# Nanobody mutations against RaiA

The target is the stationary phase translation inhibitor and ribosome stability factor RaiA (YfiA).

Target sequence: MKVEITGNNIDITPGIRERIEGKFKKLEAKRNLDIIGRHASVTKRANGKHKVEAYATIAGGKVVASAEQEDLFGAIREMYQKLERQLDKLQHKGEARRATHAQAPGVEEPEVELEEE

Starting nanobody, numbered sequentially: EVQLVESGGGVVQPGGSLRLSCAASGFTFSNADMYWYRQAAGIERELIAYISDIGSKRYVDSVKGRFTISRDNSENTMYLQMNSLRAEDTGLYYCARAELVGAAGGVRIFRIKHWGQGTLVTVSS

All structures and binding effects described here are computed predictions, not measurements.

## 1. Arg111 to Ile

Q: What does mutating the nanobody's Arg111 to Ile, in CDR3, do?

A: The mutant ranks far lower than the start, which remains the template, the best design so far. Arg111 forms a salt bridge with target Glu109 and rests against Val112. Isoleucine cannot pair with a charge, but the mutant's placement is too uncertain to show a cause.

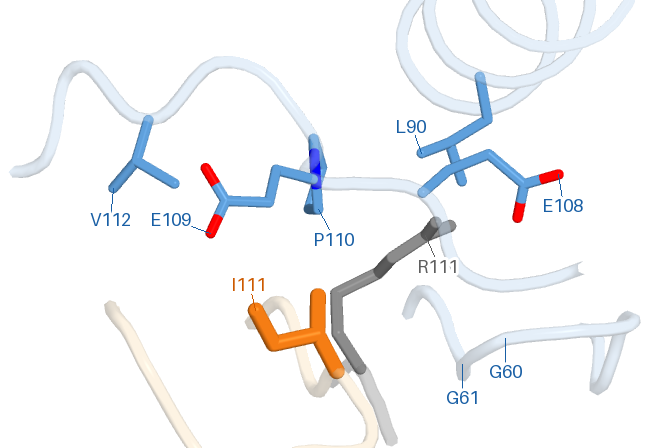
Arg111 to Ile, old side chain gray and new orange, with target residues including Glu109 and Val112 in blue. Each close-up shows one of several predicted models, with close polar atoms joined by dashes; a bond that most other predictions lack is treated as absent in the text.

## 2. Phe110 to Leu

Q: How does Phe110 to Leu, next door, fare?

A: It also ranks far lower. Phe110 lies against target Lys62 and Val64 and shares a backbone hydrogen bond with Lys62. The mutant has no reliable modelled position, so a need for the broad ring is only an inference.

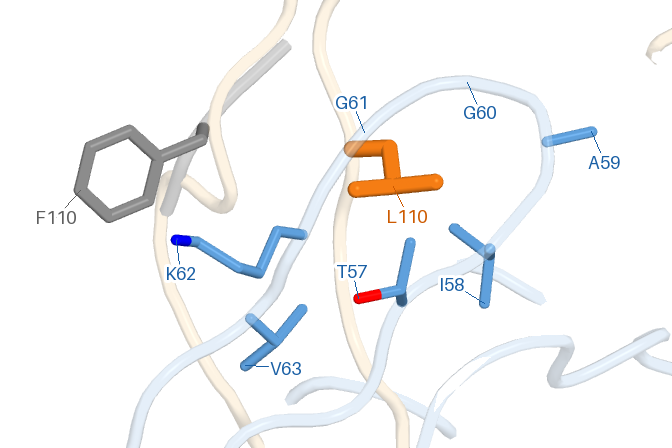
Phe110 to Leu, overlaid on the template's pose, near target Lys62 and Val63.

## 3. Ala98 to Leu

Q: What follows from Ala98 to Leu, early in CDR3?

A: This mutant ranks higher and becomes the template. Alanine makes no consistent contact, whereas leucine reaches target Gly61. The nanobody shifts, and its Tyr35 gains contact with target Gly60 and hydrogen bonds to the Ile58 and Gly61 backbone. The larger side chain probably fills space beside this glycine-rich turn.

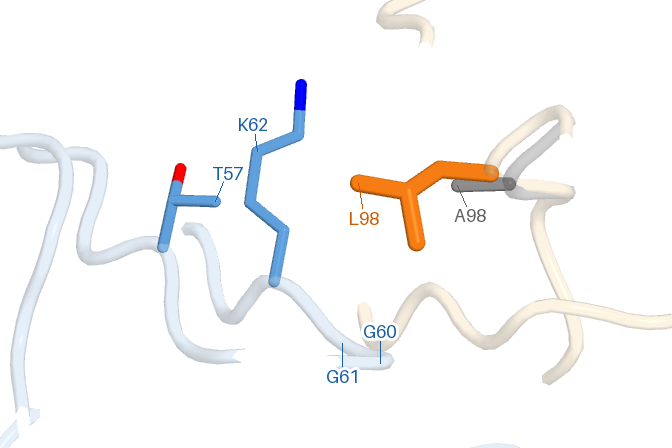
Ala98 to Leu beside target Gly60 and Gly61.

## 4. Gly106 to Pro

Q: What about Gly106 to Pro, midway along CDR3?

A: Proline ranks far lower. Gly106 hydrogen-bonds through its backbone to target Ser66. The mutant cannot be placed confidently, but proline's rigid ring and missing amide hydrogen plausibly disrupt that pairing.

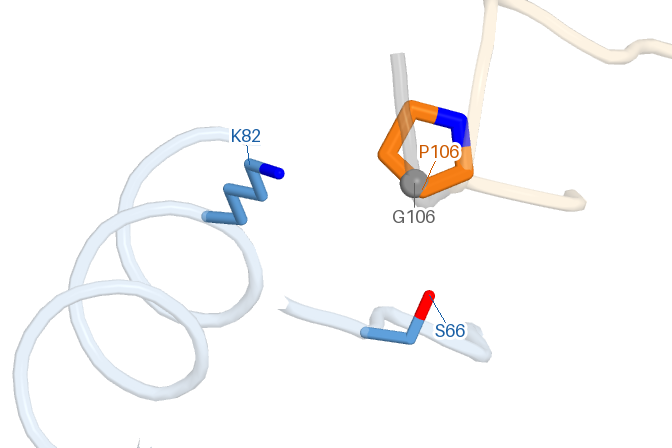
Gly106 to Pro with target Ser66 and Lys82.

## 5. Gly106 to Lys

Q: And Gly106 to Lys?

A: Again the mutant ranks far lower. Lysine keeps the backbone pairing with target Ser66 and leans on it, but loses glycine's other bond there. The nanobody shifts, separating its Leu47 from target Ile36 and its Gly105 from target Lys82. A side chain may crowd this bend.

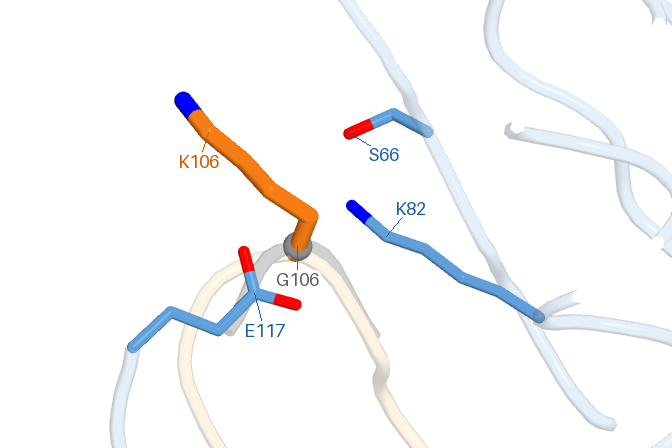
Gly106 to Lys with target Ser66, Lys82 and Glu117.

## 6. Arg111 to Ser

Q: Where does Arg111 to Ser rank?

A: About level with the template, which keeps arginine. Here Arg111 pairs with target Glu113 but also meets the positive Lys93; serine only grazes target Gly60 and Gly61. Losing both attraction and repulsion may balance out. Isoleucine was tried on an earlier template, so the two are not directly comparable.

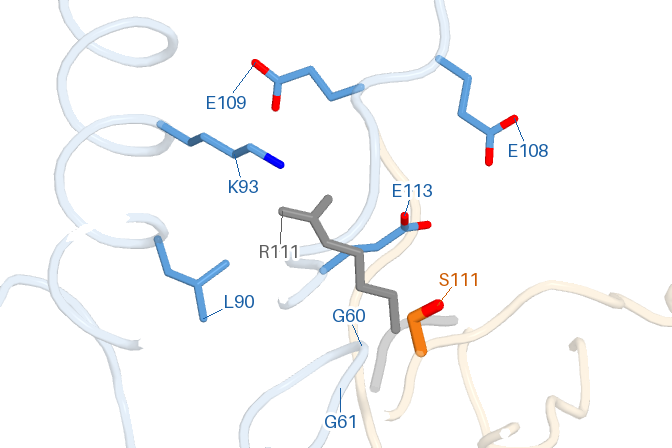
Arg111 to Ser with target Gly60, Gly61, Lys93 and Glu113.

## 7. Arg58 to Trp

Q: What does Arg58 to Trp do in CDR2?

A: It ranks far higher and becomes the template. Arginine touches target Ile36 and hydrogen-bonds to its backbone. Tryptophan keeps only the packing, and nanobody Leu47 leaves Ile36. A broad ring probably covers this hydrophobic side chain better than a flexible, charged one.

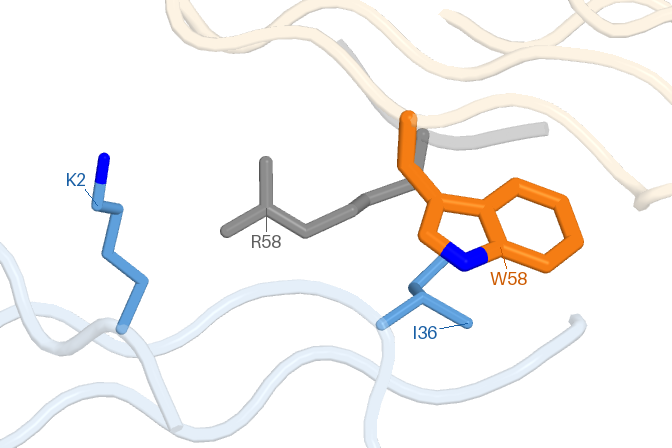
Arg58 to Trp with target Lys2 and Ile36.

## 8. Arg108 to Tyr

Q: How does Arg108 to Tyr, in CDR3, compare?

A: Tyrosine ranks lower. It preserves the backbone bond and packing with target Val64, but the salt bridge to Glu53 disappears, a likely cause. Nanobody Ile112 also loses its backbone bond to target Gly60.

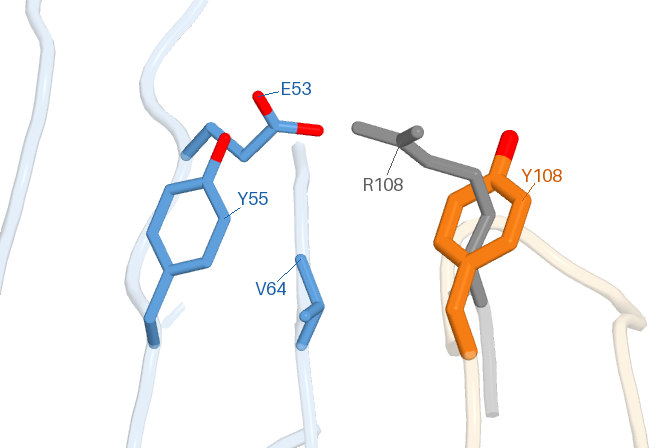
Arg108 to Tyr with target Glu53, Tyr55 and Val64.

## 9. Phe110 to Asp

Q: What is the effect of Phe110 to Asp?

A: The design ranks far lower. Aspartate retains the contacts with target Lys62 and adds a salt bridge, but gives up Val64, while nanobody Ile109 parts from target Gln86. The charge pair apparently cannot replace the ring's nonpolar cover.

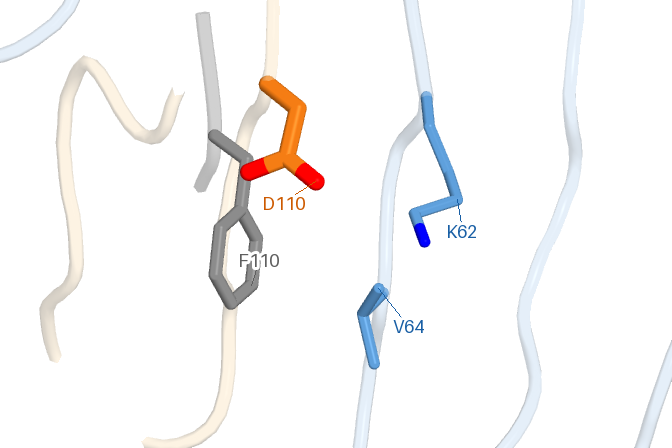
Phe110 to Asp with target Lys62 and Val64.

## 10. Gly105 to Arg

Q: Does Gly105 to Arg, in CDR3, alter the ranking?

A: Hardly, and the template keeps glycine. The backbone bond to target Lys82 gives way to a glancing contact, and nanobody Gly106 loses a bond to target Ser66. The contacts do not explain why these losses are tolerated.

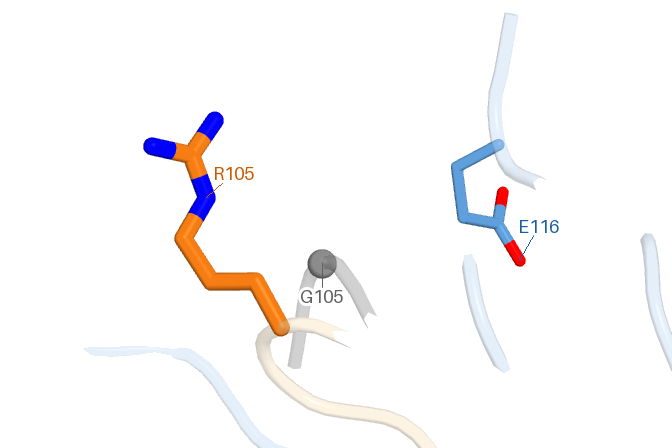
Gly105 to Arg with target Glu116.

## 11. Ala103 to Tyr

Q: What happens with Ala103 to Tyr, in the same loop?

A: This mutant ranks far lower. Alanine merely brushes target Leu114, while tyrosine reaches Glu117. New contacts appear elsewhere, with target Pro105, Gln86 and Ala65, but nanobody Gly105 and Gly106 lose their bonds to target Lys82 and Ser66. The bulky ring seems to pull the loop from its backbone pairing.

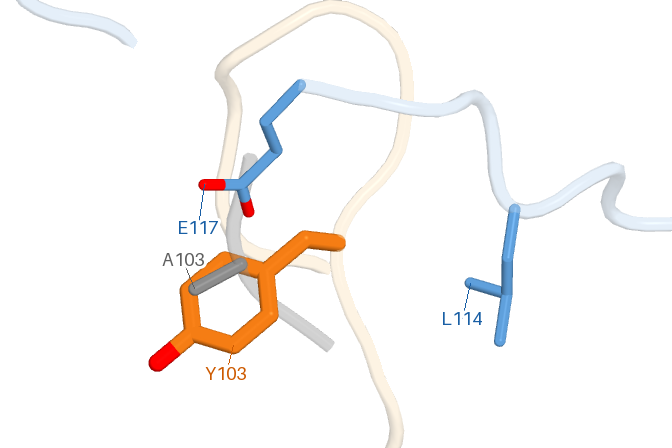
Ala103 to Tyr with target Leu114 and Glu117.

## 12. Phe110 to Tyr

Q: Where does Phe110 to Tyr land?

A: It ranks about the same, and phenylalanine stays. Tyrosine keeps the backbone bond to target Lys62 and the packing against Lys62 and Val64. Taken with leucine and aspartate, this suggests that the aromatic ring is what matters.

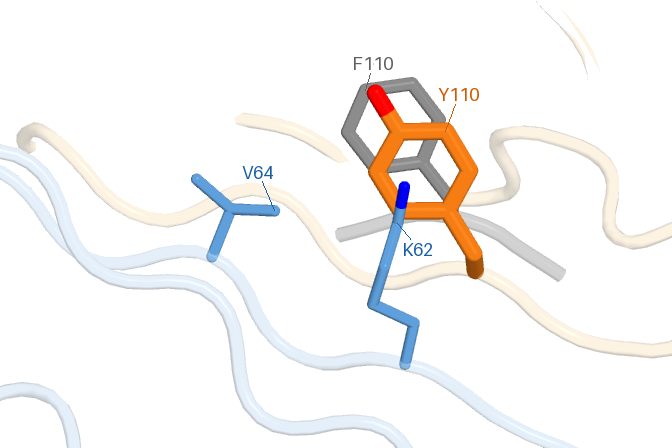
Phe110 to Tyr with target Lys62 and Val64.

## 13. Gly106 to Lys

Q: How does Gly106 to Lys fare on the template carrying Trp58?

A: It ranks lower, though less severely than before. Lysine again trades a hydrogen bond to target Ser66 for packing, and nanobody Gly105 again loses target Lys82. The repeat supports a preference for glycine's small size or flexibility.

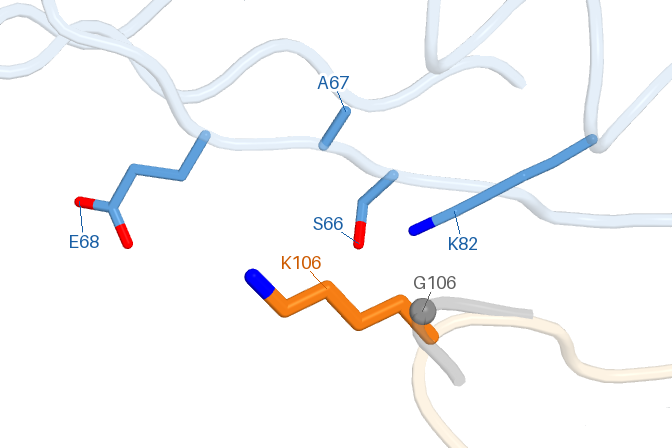
Gly106 to Lys with target Ser66, Ala67, Glu68 and Lys82.

## 14. Gly102 to Ala

Q: What comes of Gly102 to Ala, in CDR3?

A: The rank is essentially unchanged, so the template stands. Glycine scarcely reaches target Leu114, whereas alanine rests against it. This small hydrophobic contact appears to add little.

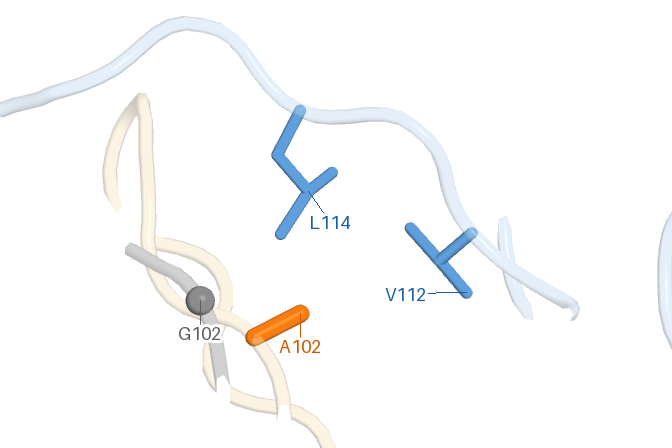
Gly102 to Ala with target Val112 and Leu114.

## 15. Arg108 to Gly

Q: What does Arg108 to Gly do?

A: Glycine ranks lower. The backbone bond to target Val64 survives, but the packing there and the Glu53 salt bridge go, as does the bond from nanobody Ile112 to target Gly60. Since tyrosine keeps the packing and also ranks lower, arginine's charge probably matters.

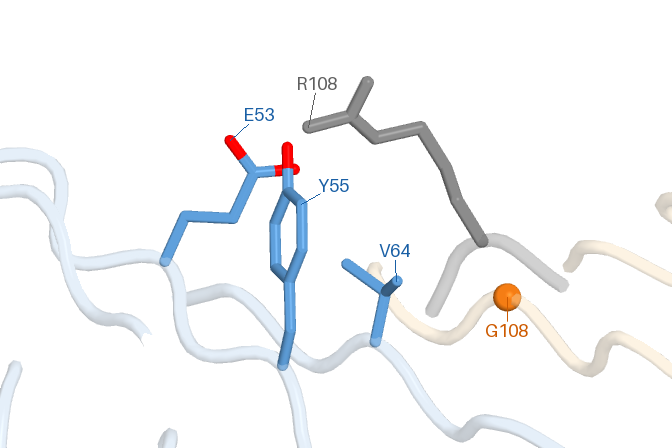
Arg108 to Gly with target Glu53, Tyr55 and Val64.

## 16. Ile109 to Tyr

Q: How does Ile109 to Tyr, in CDR3, rank?

A: Lower than the template. Both side chains touch target Val63 and Val112, but tyrosine exchanges Gln86 for Leu90. Nanobody Arg111 gains a salt bridge with target Glu109, without making up the difference. Compact, branched isoleucine may fit better between the target's strand and helix.

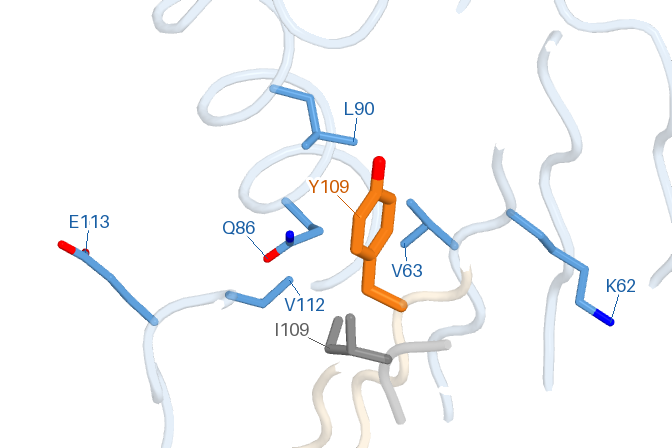
Ile109 to Tyr with target Val63, Gln86, Leu90 and Val112.

## 17. Trp58 to Gln

Q: What follows from Trp58 to Gln?

A: Glutamine ranks far lower. It only skims target Ile36, where tryptophan packs. Nanobody Leu47 and Leu98 gain contacts with target Ile36 and Lys62 respectively, but nanobody Tyr35 loses its hold on target Ile58 and Gly60. Like arginine, glutamine presumably offers too little hydrophobic surface.

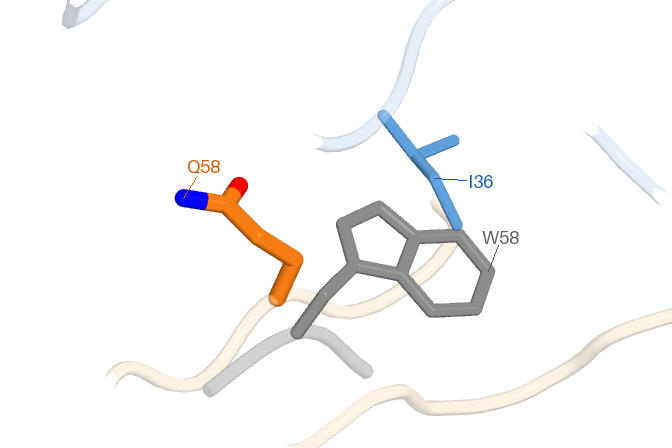
Trp58 to Gln with target Ile36.

## 18. Ala104 to Arg

Q: What about Ala104 to Arg, in CDR3?

A: It ranks roughly level and is not carried forward. Alanine lightly touches target Leu114, Glu115 and Glu116; arginine grazes only Glu115. No salt bridge forms despite the nearby acids, which may explain the lack of gain.

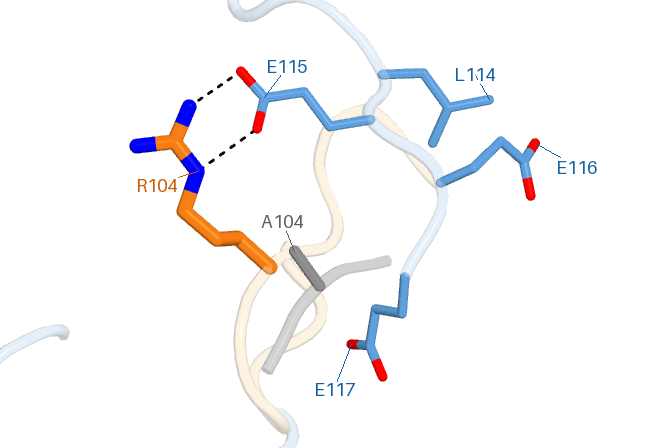
Ala104 to Arg with target Leu114, Glu115, Glu116 and Glu117.

## The best design and what the predictions favor

The best design carries Ala98 to Leu and Arg58 to Trp. It ranks far higher than the start, and its interface is predicted with confidence.

Final sequence: EVQLVESGGGVVQPGGSLRLSCAASGFTFSNADMYWYRQAAGIERELIAYISDIGSKWYVDSVKGRFTISRDNSENTMYLQMNSLRAEDTGLYYCARLELVGAAGGVRIFRIKHWGQGTLVTVSS

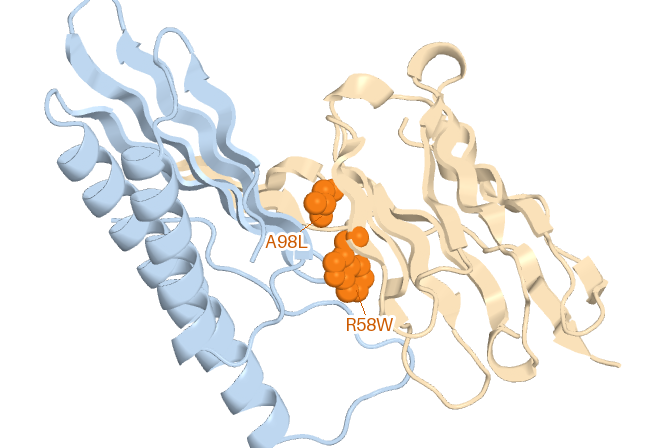
The final complex, target pale blue and nanobody pale orange, with the mutated Trp58 and Leu98 as orange spheres.

The predictions favor a CDR3 whose backbone pairs with the target from Gly60 to Ser66. Along it, they prefer glycine at nanobody position 106, arginine at 108 facing target Glu53, isoleucine at 109 against target Val63, and phenylalanine or tyrosine at 110 over target Lys62 and Val64.

They also favor hydrophobic bulk at nanobody positions 58 and 98: tryptophan on target Ile36, and leucine by target Gly61, where nanobody Tyr35 bonds to the turn. Nanobody positions 102, 104 and 105 tolerate the mutations tried without benefit, while 111 gives mixed results.

The changes to avoid are proline or lysine at 106, a bulky ring at 103 or 109, loss of the charge at 108, and loss of the aromatic ring at 58 or 110, even when a new contact appears in exchange.